# Designing a minibinder for bacterial serine acetyltransferase

Target, serine acetyltransferase: MSQCFNAINKYRRAHWLYEHKFRSLARIYEMWIYLIHNSFIPPECEIGEGTTFGYKGIGVVVHKRAKIGKNCVIAQGVTIGGRGGHYDVPEIGDNCYIGAGAKVLGPITLGDNVVVGANAVMTKSAPSNTVWAGVPARLIRSSACVVATSDDAVINEI

Starting binder: IRRLISSLSRRSSISSLIKFKEILQRYINKALDNGKTDDETKAFAFVYLDIVEFIRILTGSDLTDEEIKTIKRIRKILEK

Computed backbone of the complex, before any changes:
């Protein structure tokens, strides 16, 4: 059984509809996501294959110009948004984990394999293979401890 | 939350959703019988899948045999 109630499924259909010039229908899907999940996930944003939302995508906000890579996990209550006075918005690489309630804000880039702790507020770019936590977020760990194990238990501790 | 679900489940509203689903079902099956796999057919297929899911949420009903058959046909064209 696929995740039939996850907001990612409706986003995927909305994004396809938007890219194939069915834009009014894509806006209806955006409204469905809002009504069902209380989330704002516009069809314009780019979300890579394999990326999904934790807890069906409850309370997620994504900027229409945001880019999220492949195989990420975006937990519930996450905001990926701009910051006042700046046009550019976040770009997130592949294989990232964005913890529950975390905020990724402003013209920043997260590399690949980045972990953002629950309720962390990212206002600075993060290199690949790093772990960040806190308000404002600070580097907790870098490189080999985060990367390349099936035992990513470190993610659960943040 | 219950009040919102109650208002959506009023008989006339659900009846309209079911009728719309049946119209889409006929259109999609006719298009597929004629070998059409264009973007328009795929767009209507997406709407059909989501309307069926929404009806199931509102009514608690399982998929019908016709819905299962149509969904299987749709999956084939969307996997290409």

All structures and binding outcomes here are computed predictions, and none has been measured experimentally.

## 1. L49M

What is L49M predicted to do to the strength of the complex? Nothing notable, so the parent sequence (the best design so far, here the starting binder) stays.

Leu49, in the binder's second helix, rests against the target's Arg13. Methionine, also nonpolar but more flexible, only grazes that arginine. A snug fit here does not appear essential.

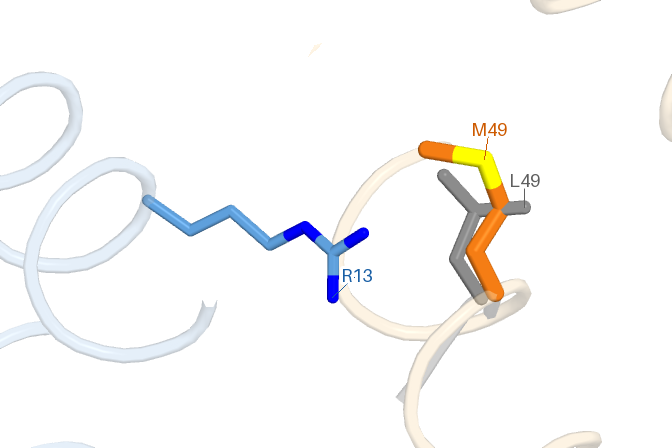
L49M beside the target's Arg13, with the old side chain in gray, the new one in orange and the target in blue. Each close-up shows one of several predicted models, with close polar atoms joined by dashes; only those that persist from model to model count as bonds in the text.

## 2. A43I/I51L/E53D

What change in binding is predicted for A43I/I51L/E53D? None. The parent sequence stays.

These second-helix substitutions shift the binder's pose. Ala43 lies against the target's Phe22, whereas the larger isoleucine meets Trp16 and Leu17. Leu51 keeps isoleucine's contact with the target's Trp32, but Asp53 gives up glutamate's contacts with Cys4 and Lys10.

The binder's Phe44 takes over at Phe22, while its Lys42 and Phe46 leave Trp16 and Phe46 loses a backbone hydrogen bond to the target's Tyr29. Gains and losses may cancel.

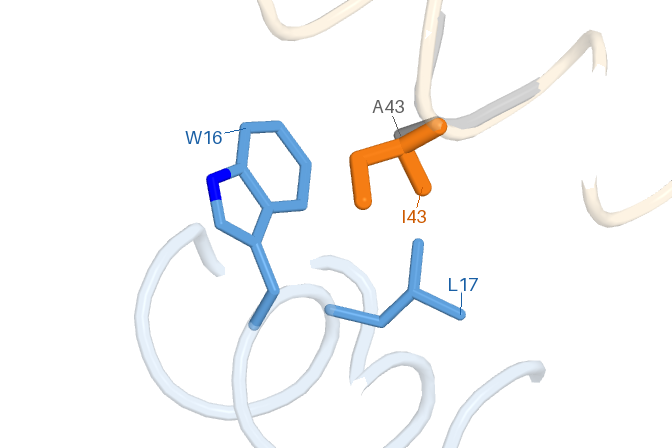
A43I with the target's Trp16 and Leu17, the old binder laid onto the new pose.

## 3. E53R

Does E53R represent a predicted improvement in binding? No; it is neither better nor worse, and it is not kept.

The binder's Glu53 touches the target's Cys4 and forms a salt bridge with Lys10. Arginine instead puts a positive charge near the target's Arg13, and the binder's Phe46 and Val47 lose their backbone hydrogen bonds to Tyr29. The tolerance is surprising, but the binder's Asp50 also pairs with Lys10 and may cover the loss.

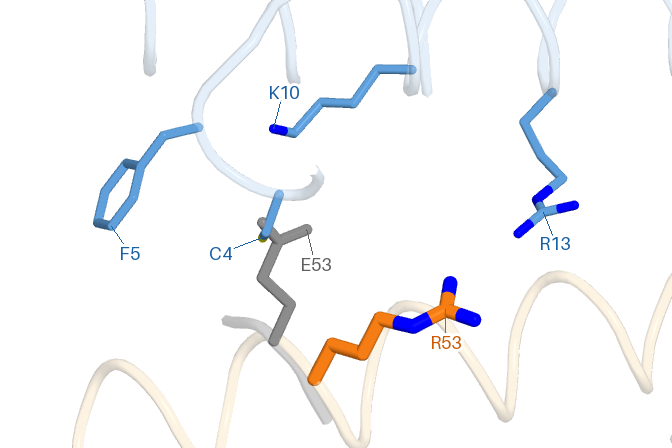
E53R among the target's Cys4, Phe5, Lys10 and Arg13.

## 4. N34E/D39P/V47A

Would N34E/D39P/V47A be expected to bind more weakly than the parent sequence, or more strongly? More weakly, most likely, so it is set aside.

In the parent sequence, Asn34 in the first helix has no lasting contact with the target. In the second helix, Asp39 lies against the target's Trp16, His20 and Phe22, and Val47 against Leu25. The candidate has no reliably predicted pose. Proline constrains the backbone and alanine offers less nonpolar surface, but the blame cannot be assigned to any one substitution.

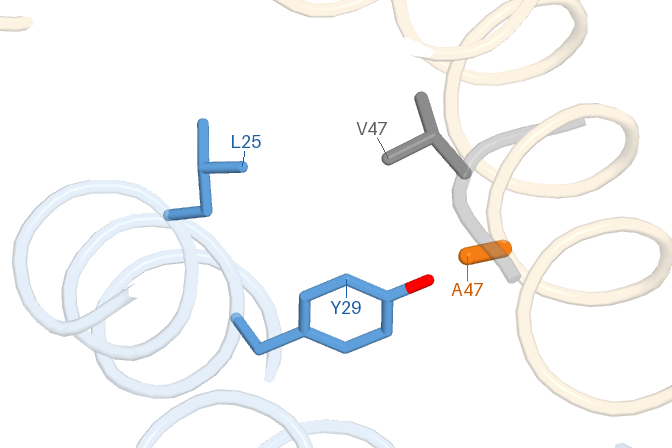
V47A with the target's Leu25 and Tyr29.

## 5. E53D

Does E53D show enhanced predicted affinity over the parent sequence? No, it is comparable, and glutamate stays.

The binder's Asp53 still touches the target's Cys4 but, being one carbon shorter, no longer bridges to Lys10. As with arginine, that salt bridge seems dispensable while the binder carries Asp50.

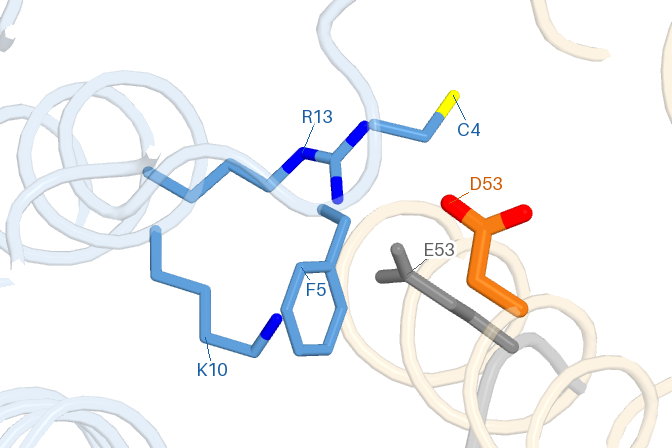
E53D among the target's Cys4, Phe5, Lys10 and Arg13.

## 6. D50L

Relative to the parent sequence, is D50L modelled as a tighter or a looser binder? Far tighter, and it becomes the parent sequence.

Asp50, midway along the second helix, forms salt bridges with the target's Lys10 and Arg13, hydrogen-bonds to Tyr29 and touches Trp32. Leucine gives up the polar bonds and lies against Tyr29. Burying a charge beside aromatic rings means stripping away its water, which may cost more than the salt bridges repay.

The pose also shifts. The binder's Phe46 now packs against Tyr29, its Glu53 hydrogen-bonds to Trp32, and its Arg56 bonds to the backbone of the target's Gln3. In exchange, the binder's Val47 loses its bond to Tyr29, Ile51 leaves Trp32 and Glu53 leaves Cys4.

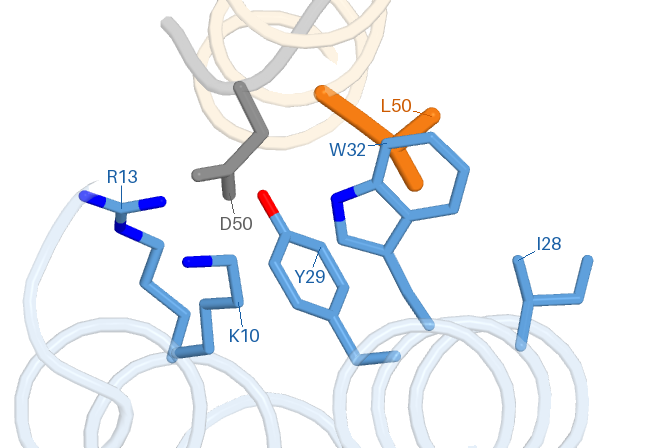
D50L among the target's Lys10, Arg13, Ile28, Tyr29 and Trp32.

## 7. E53V

What does E53V do to the computed strength of the complex? It weakens it greatly, so the parent sequence stands.

The binder's Glu53 now bridges to the target's Lys10, hydrogen-bonds to Trp32 and the Phe5 backbone, and rests on Phe5. Valine's side chain can make none of those polar bonds, and no dependable pose emerges. With Asp50 gone, glutamate has probably become an anchor.

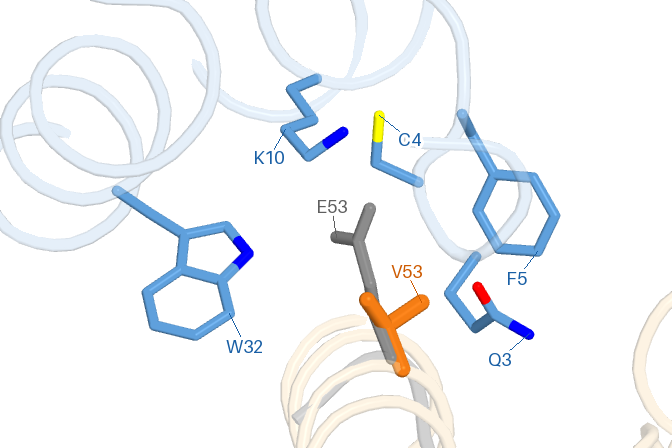
E53V laid onto the earlier pose, near the target's Phe5, Lys10 and Trp32.

## 8. A43V/L50V/R56N

How is the predicted effect of A43V/L50V/R56N best summed up? As a steep decline; the candidate is dropped.

Val43 meets the target's Phe22 as alanine does, and Val50 touches both Tyr29 and Trp32. Asn56 loses arginine's hold on the target's Gln3. The pose shifts, bringing the binder's Glu53 against Trp32. Valine favors helices less than alanine or leucine does, so either helix strain or the lost bond could contribute.

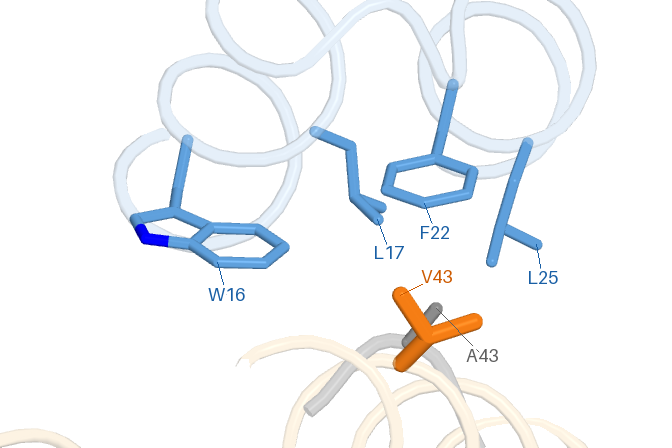
A43V with the target's Trp16, Leu17, Phe22 and Leu25.

## 9. F46Y

Is F46Y predicted to improve binding to the target? Yes, and it is carried forward.

Like phenylalanine, the binder's Tyr46 sits among the target's Arg13, Trp16, Leu17 and Tyr29, with a backbone hydrogen bond to Tyr29. These unchanged contacts do not explain the gain. Near the binder's end, however, Glu79 forms a new salt bridge with Arg13. That may help, although the binder's Arg75 also brings a like charge close.

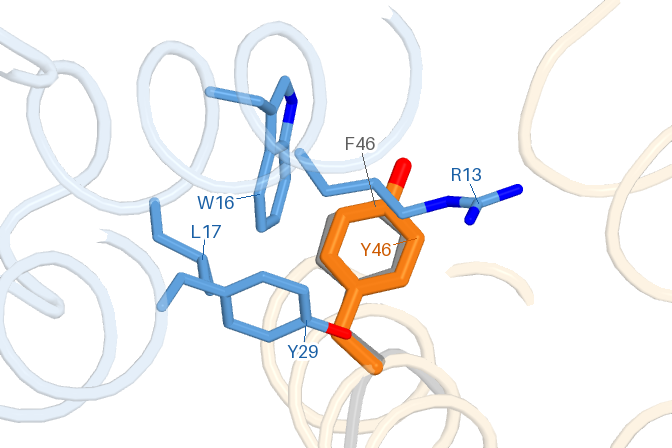
F46Y among the target's Arg13, Trp16, Leu17 and Tyr29.

## 10. R2Y

Should R2Y bind more weakly or more strongly than the parent sequence? Probably neither; the predictions are roughly equal, and Arg2 stays.

Position 2 lies at the start of the binder's first helix. Neither side chain engages the target steadily, which likely explains why trading a charge for a ring matters so little.

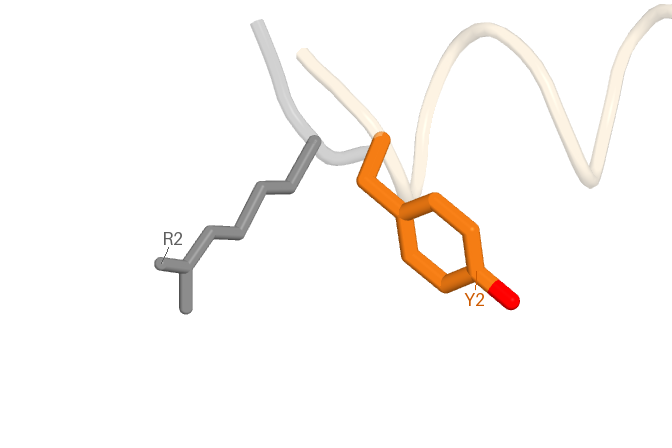
R2Y, with the old binder laid onto the new pose and no target residue near enough to draw.

## 11. V47A

Does V47A enhance the predicted affinity? No, it diminishes it, and the parent sequence keeps valine.

The binder's Ala47 still touches the target's Leu25. The losses lie elsewhere: the binder's Leu50, which reaches the target's Trp32 in the parent sequence, slips off it, and Glu79 and Arg75 both part from Arg13. With these neighbors, the smaller side chain may seat the helix less well.

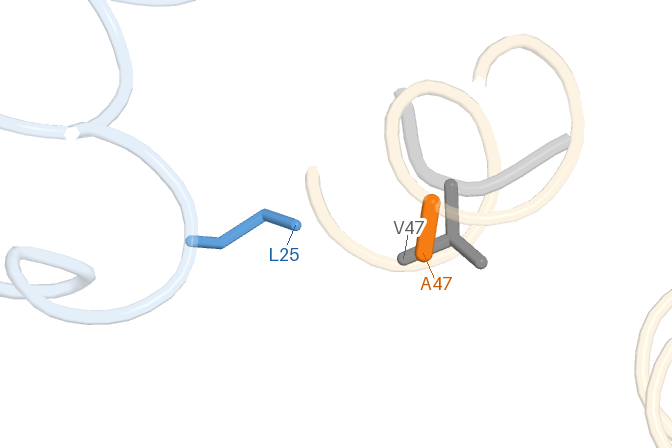
V47A beside the target's Leu25.

## 12. L49T

Is L49T predicted to make a tighter or a looser binder? A looser one, so it is not adopted.

The binder's Thr49 keeps the contact with the target's Arg13 and adds a hydrogen bond to Tyr29, while the binder's Leu63 reaches Phe5. These additions do not account for the decline. Threonine is more polar and less suited to a helix than leucine or the tolerated methionine, which may be the reason.

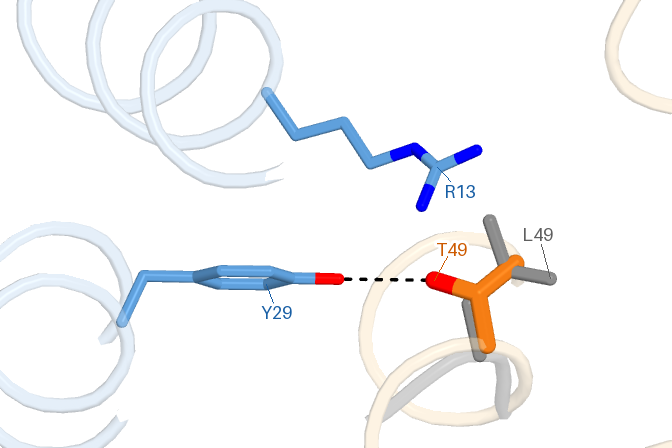
L49T with the target's Arg13 and Tyr29.

## 13. I28V/V47A/F54M

What is I28V/V47A/F54M predicted to do to the complex? It strengthens it, and all three substitutions enter the parent sequence.

The binder's position 28, in the first helix, makes no regular target contact with either residue. Ala47 remains on the target's Leu25, and flexible Met54 replaces phenylalanine against Trp32. The binder's Leu50 gains a contact with the target's Ile28, perhaps because its slimmer neighbors let it settle.

Since V47A alone is unfavorable, one or both companions seem to offset it or change its effect, but their shares cannot be separated.

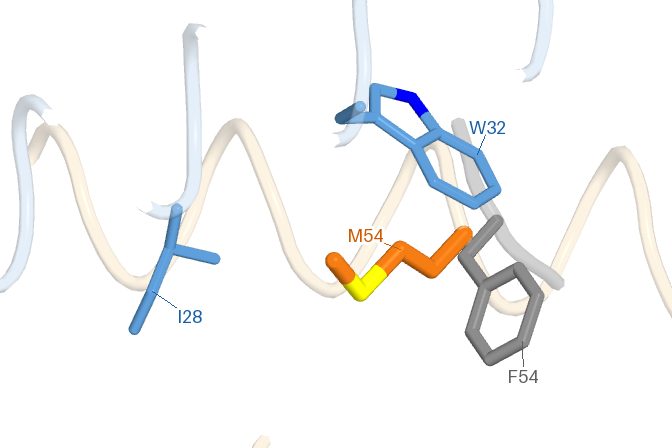
F54M with the target's Ile28 and Trp32.

## 14. R2Y/I5V/F20L

What binding change is computed for R2Y/I5V/F20L? None, and the parent sequence remains.

All three positions belong to the binder's first helix and have no persistent target contact before or after. That helix appears to tolerate modest changes.

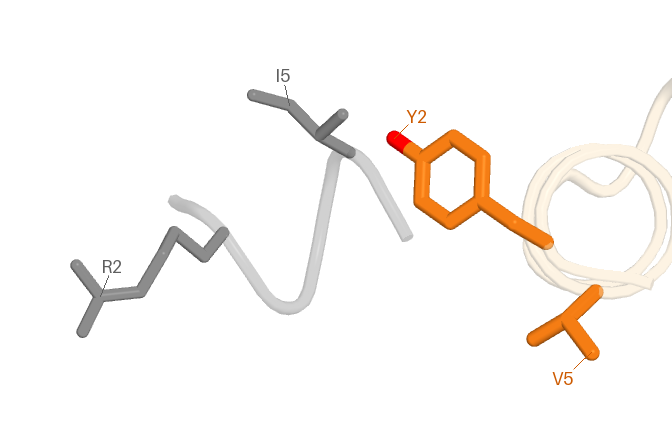
I5V and R2Y, with the old binder laid onto the new pose and no target residue in range.

## 15. R11K

Does R11K bring an improvement in modelled binding? No, nor a regression, so arginine stays.

This first-helix substitution preserves the positive charge, and neither residue holds on to the target. There is little here for the interface to respond to.

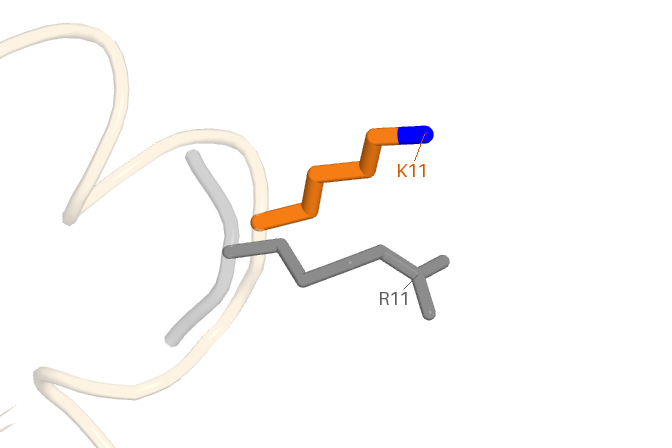
R11K, with no target residue close enough to show.

## 16. Y46I

Would Y46I be predicted to bind more weakly or more strongly? Far more weakly, most likely, so tyrosine is retained.

The binder's Ile46 touches the same target residues, Arg13, Trp16, Leu17 and Tyr29, and keeps the backbone bond. Yet the binder's Leu50 loses the target's Ile28, and Glu79 loses its salt bridge with Arg13. A broad, flat ring probably fills this site in a way that a short, branched side chain cannot.

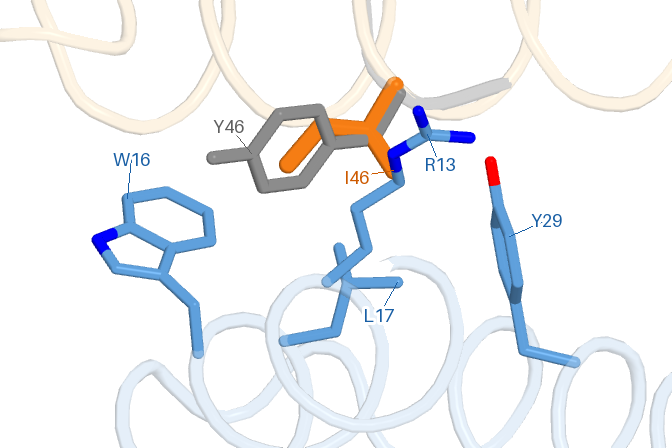
Y46I among the target's Arg13, Trp16, Leu17 and Tyr29.

## 17. E53W

Is the computed affinity of E53W enhanced over the parent sequence? No, it is sharply diminished, and glutamate stays.

The binder's Glu53 pairs with the target's Lys10 and accepts a hydrogen bond from Trp32. Tryptophan can fill neither role, and the candidate's placement becomes uncertain. Small valine and bulky tryptophan both fare badly alongside Leu50, which points to the missing carboxylate more than to size.

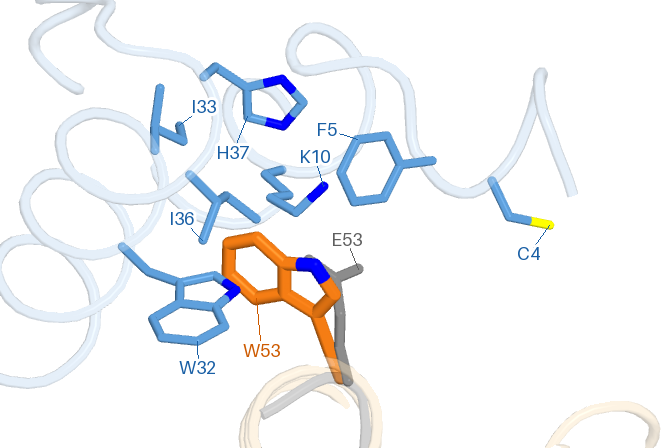
E53W laid onto the earlier pose, near the target's Phe5, Lys10, Trp32 and Ile36.

## 18. R2Y/I5V/I57V

Is R2Y/I5V/I57V expected to be a tighter or a looser binder? Neither; it matches the parent sequence, which stays.

The binder's Tyr2 and Val5 again make no stable target contact. In the second helix, Val57 preserves isoleucine's packing against the target's Trp32 and Ile36, so a slightly smaller nonpolar side chain seems sufficient.

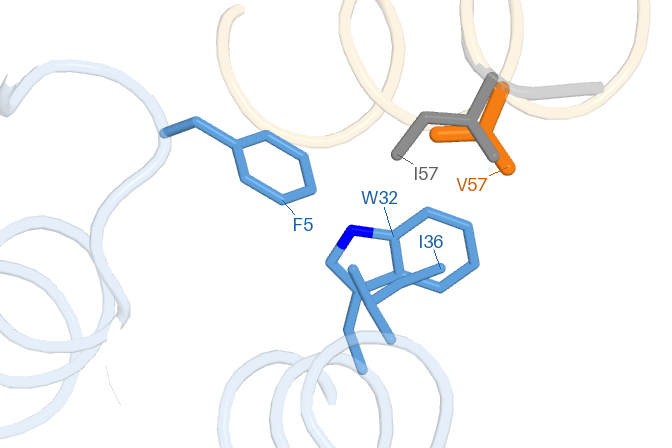
I57V with the target's Phe5, Trp32 and Ile36.

## What this target wants from a binder

The best design is candidate 13, which carries I28V/F46Y/V47A/D50L/F54M. It has a confidently modelled interface and is predicted to bind far better than the start.

Final binder: IRRLISSLSRRSSISSLIKFKEILQRYVNKALDNGKTDDETKAFAYAYLLIVEMIRILTGSDLTDEEIKTIKRIRKILEK

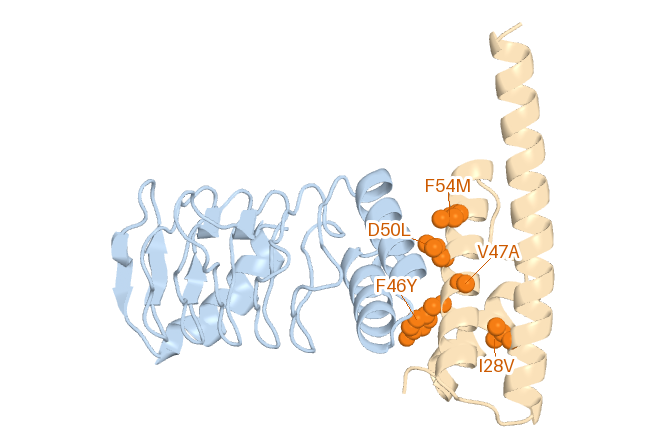
The final complex, with the target in pale blue, the binder in pale orange and the side chains changed from the start as orange spheres.

The predictions favor an interface carried by the binder's second helix. Position 46 wants an aromatic ring, preferably tyrosine, among the target's Arg13, Trp16, Leu17 and Tyr29. Position 50 does far better with leucine than aspartate against the target's Ile28, Tyr29 and Trp32. With that leucine present, position 53 wants glutamate to engage Lys10 and Trp32.

Around this core, the predictions favor leucine or methionine at 49, and isoleucine or valine at 57. Ala47 and Met54 are supported only as a set with the binder's Val28. The binder's Asp39, Lys42 and Ala43 cover the target's Trp16, His20 and Phe22 patch, while its Glu79 pairs with Arg13.

The predictions argue against isoleucine at 46, threonine at 49, nonpolar replacements for Glu53, and shrinking Val47 on its own. Substitutions confined to the first helix offer no predicted gain at the positions tried.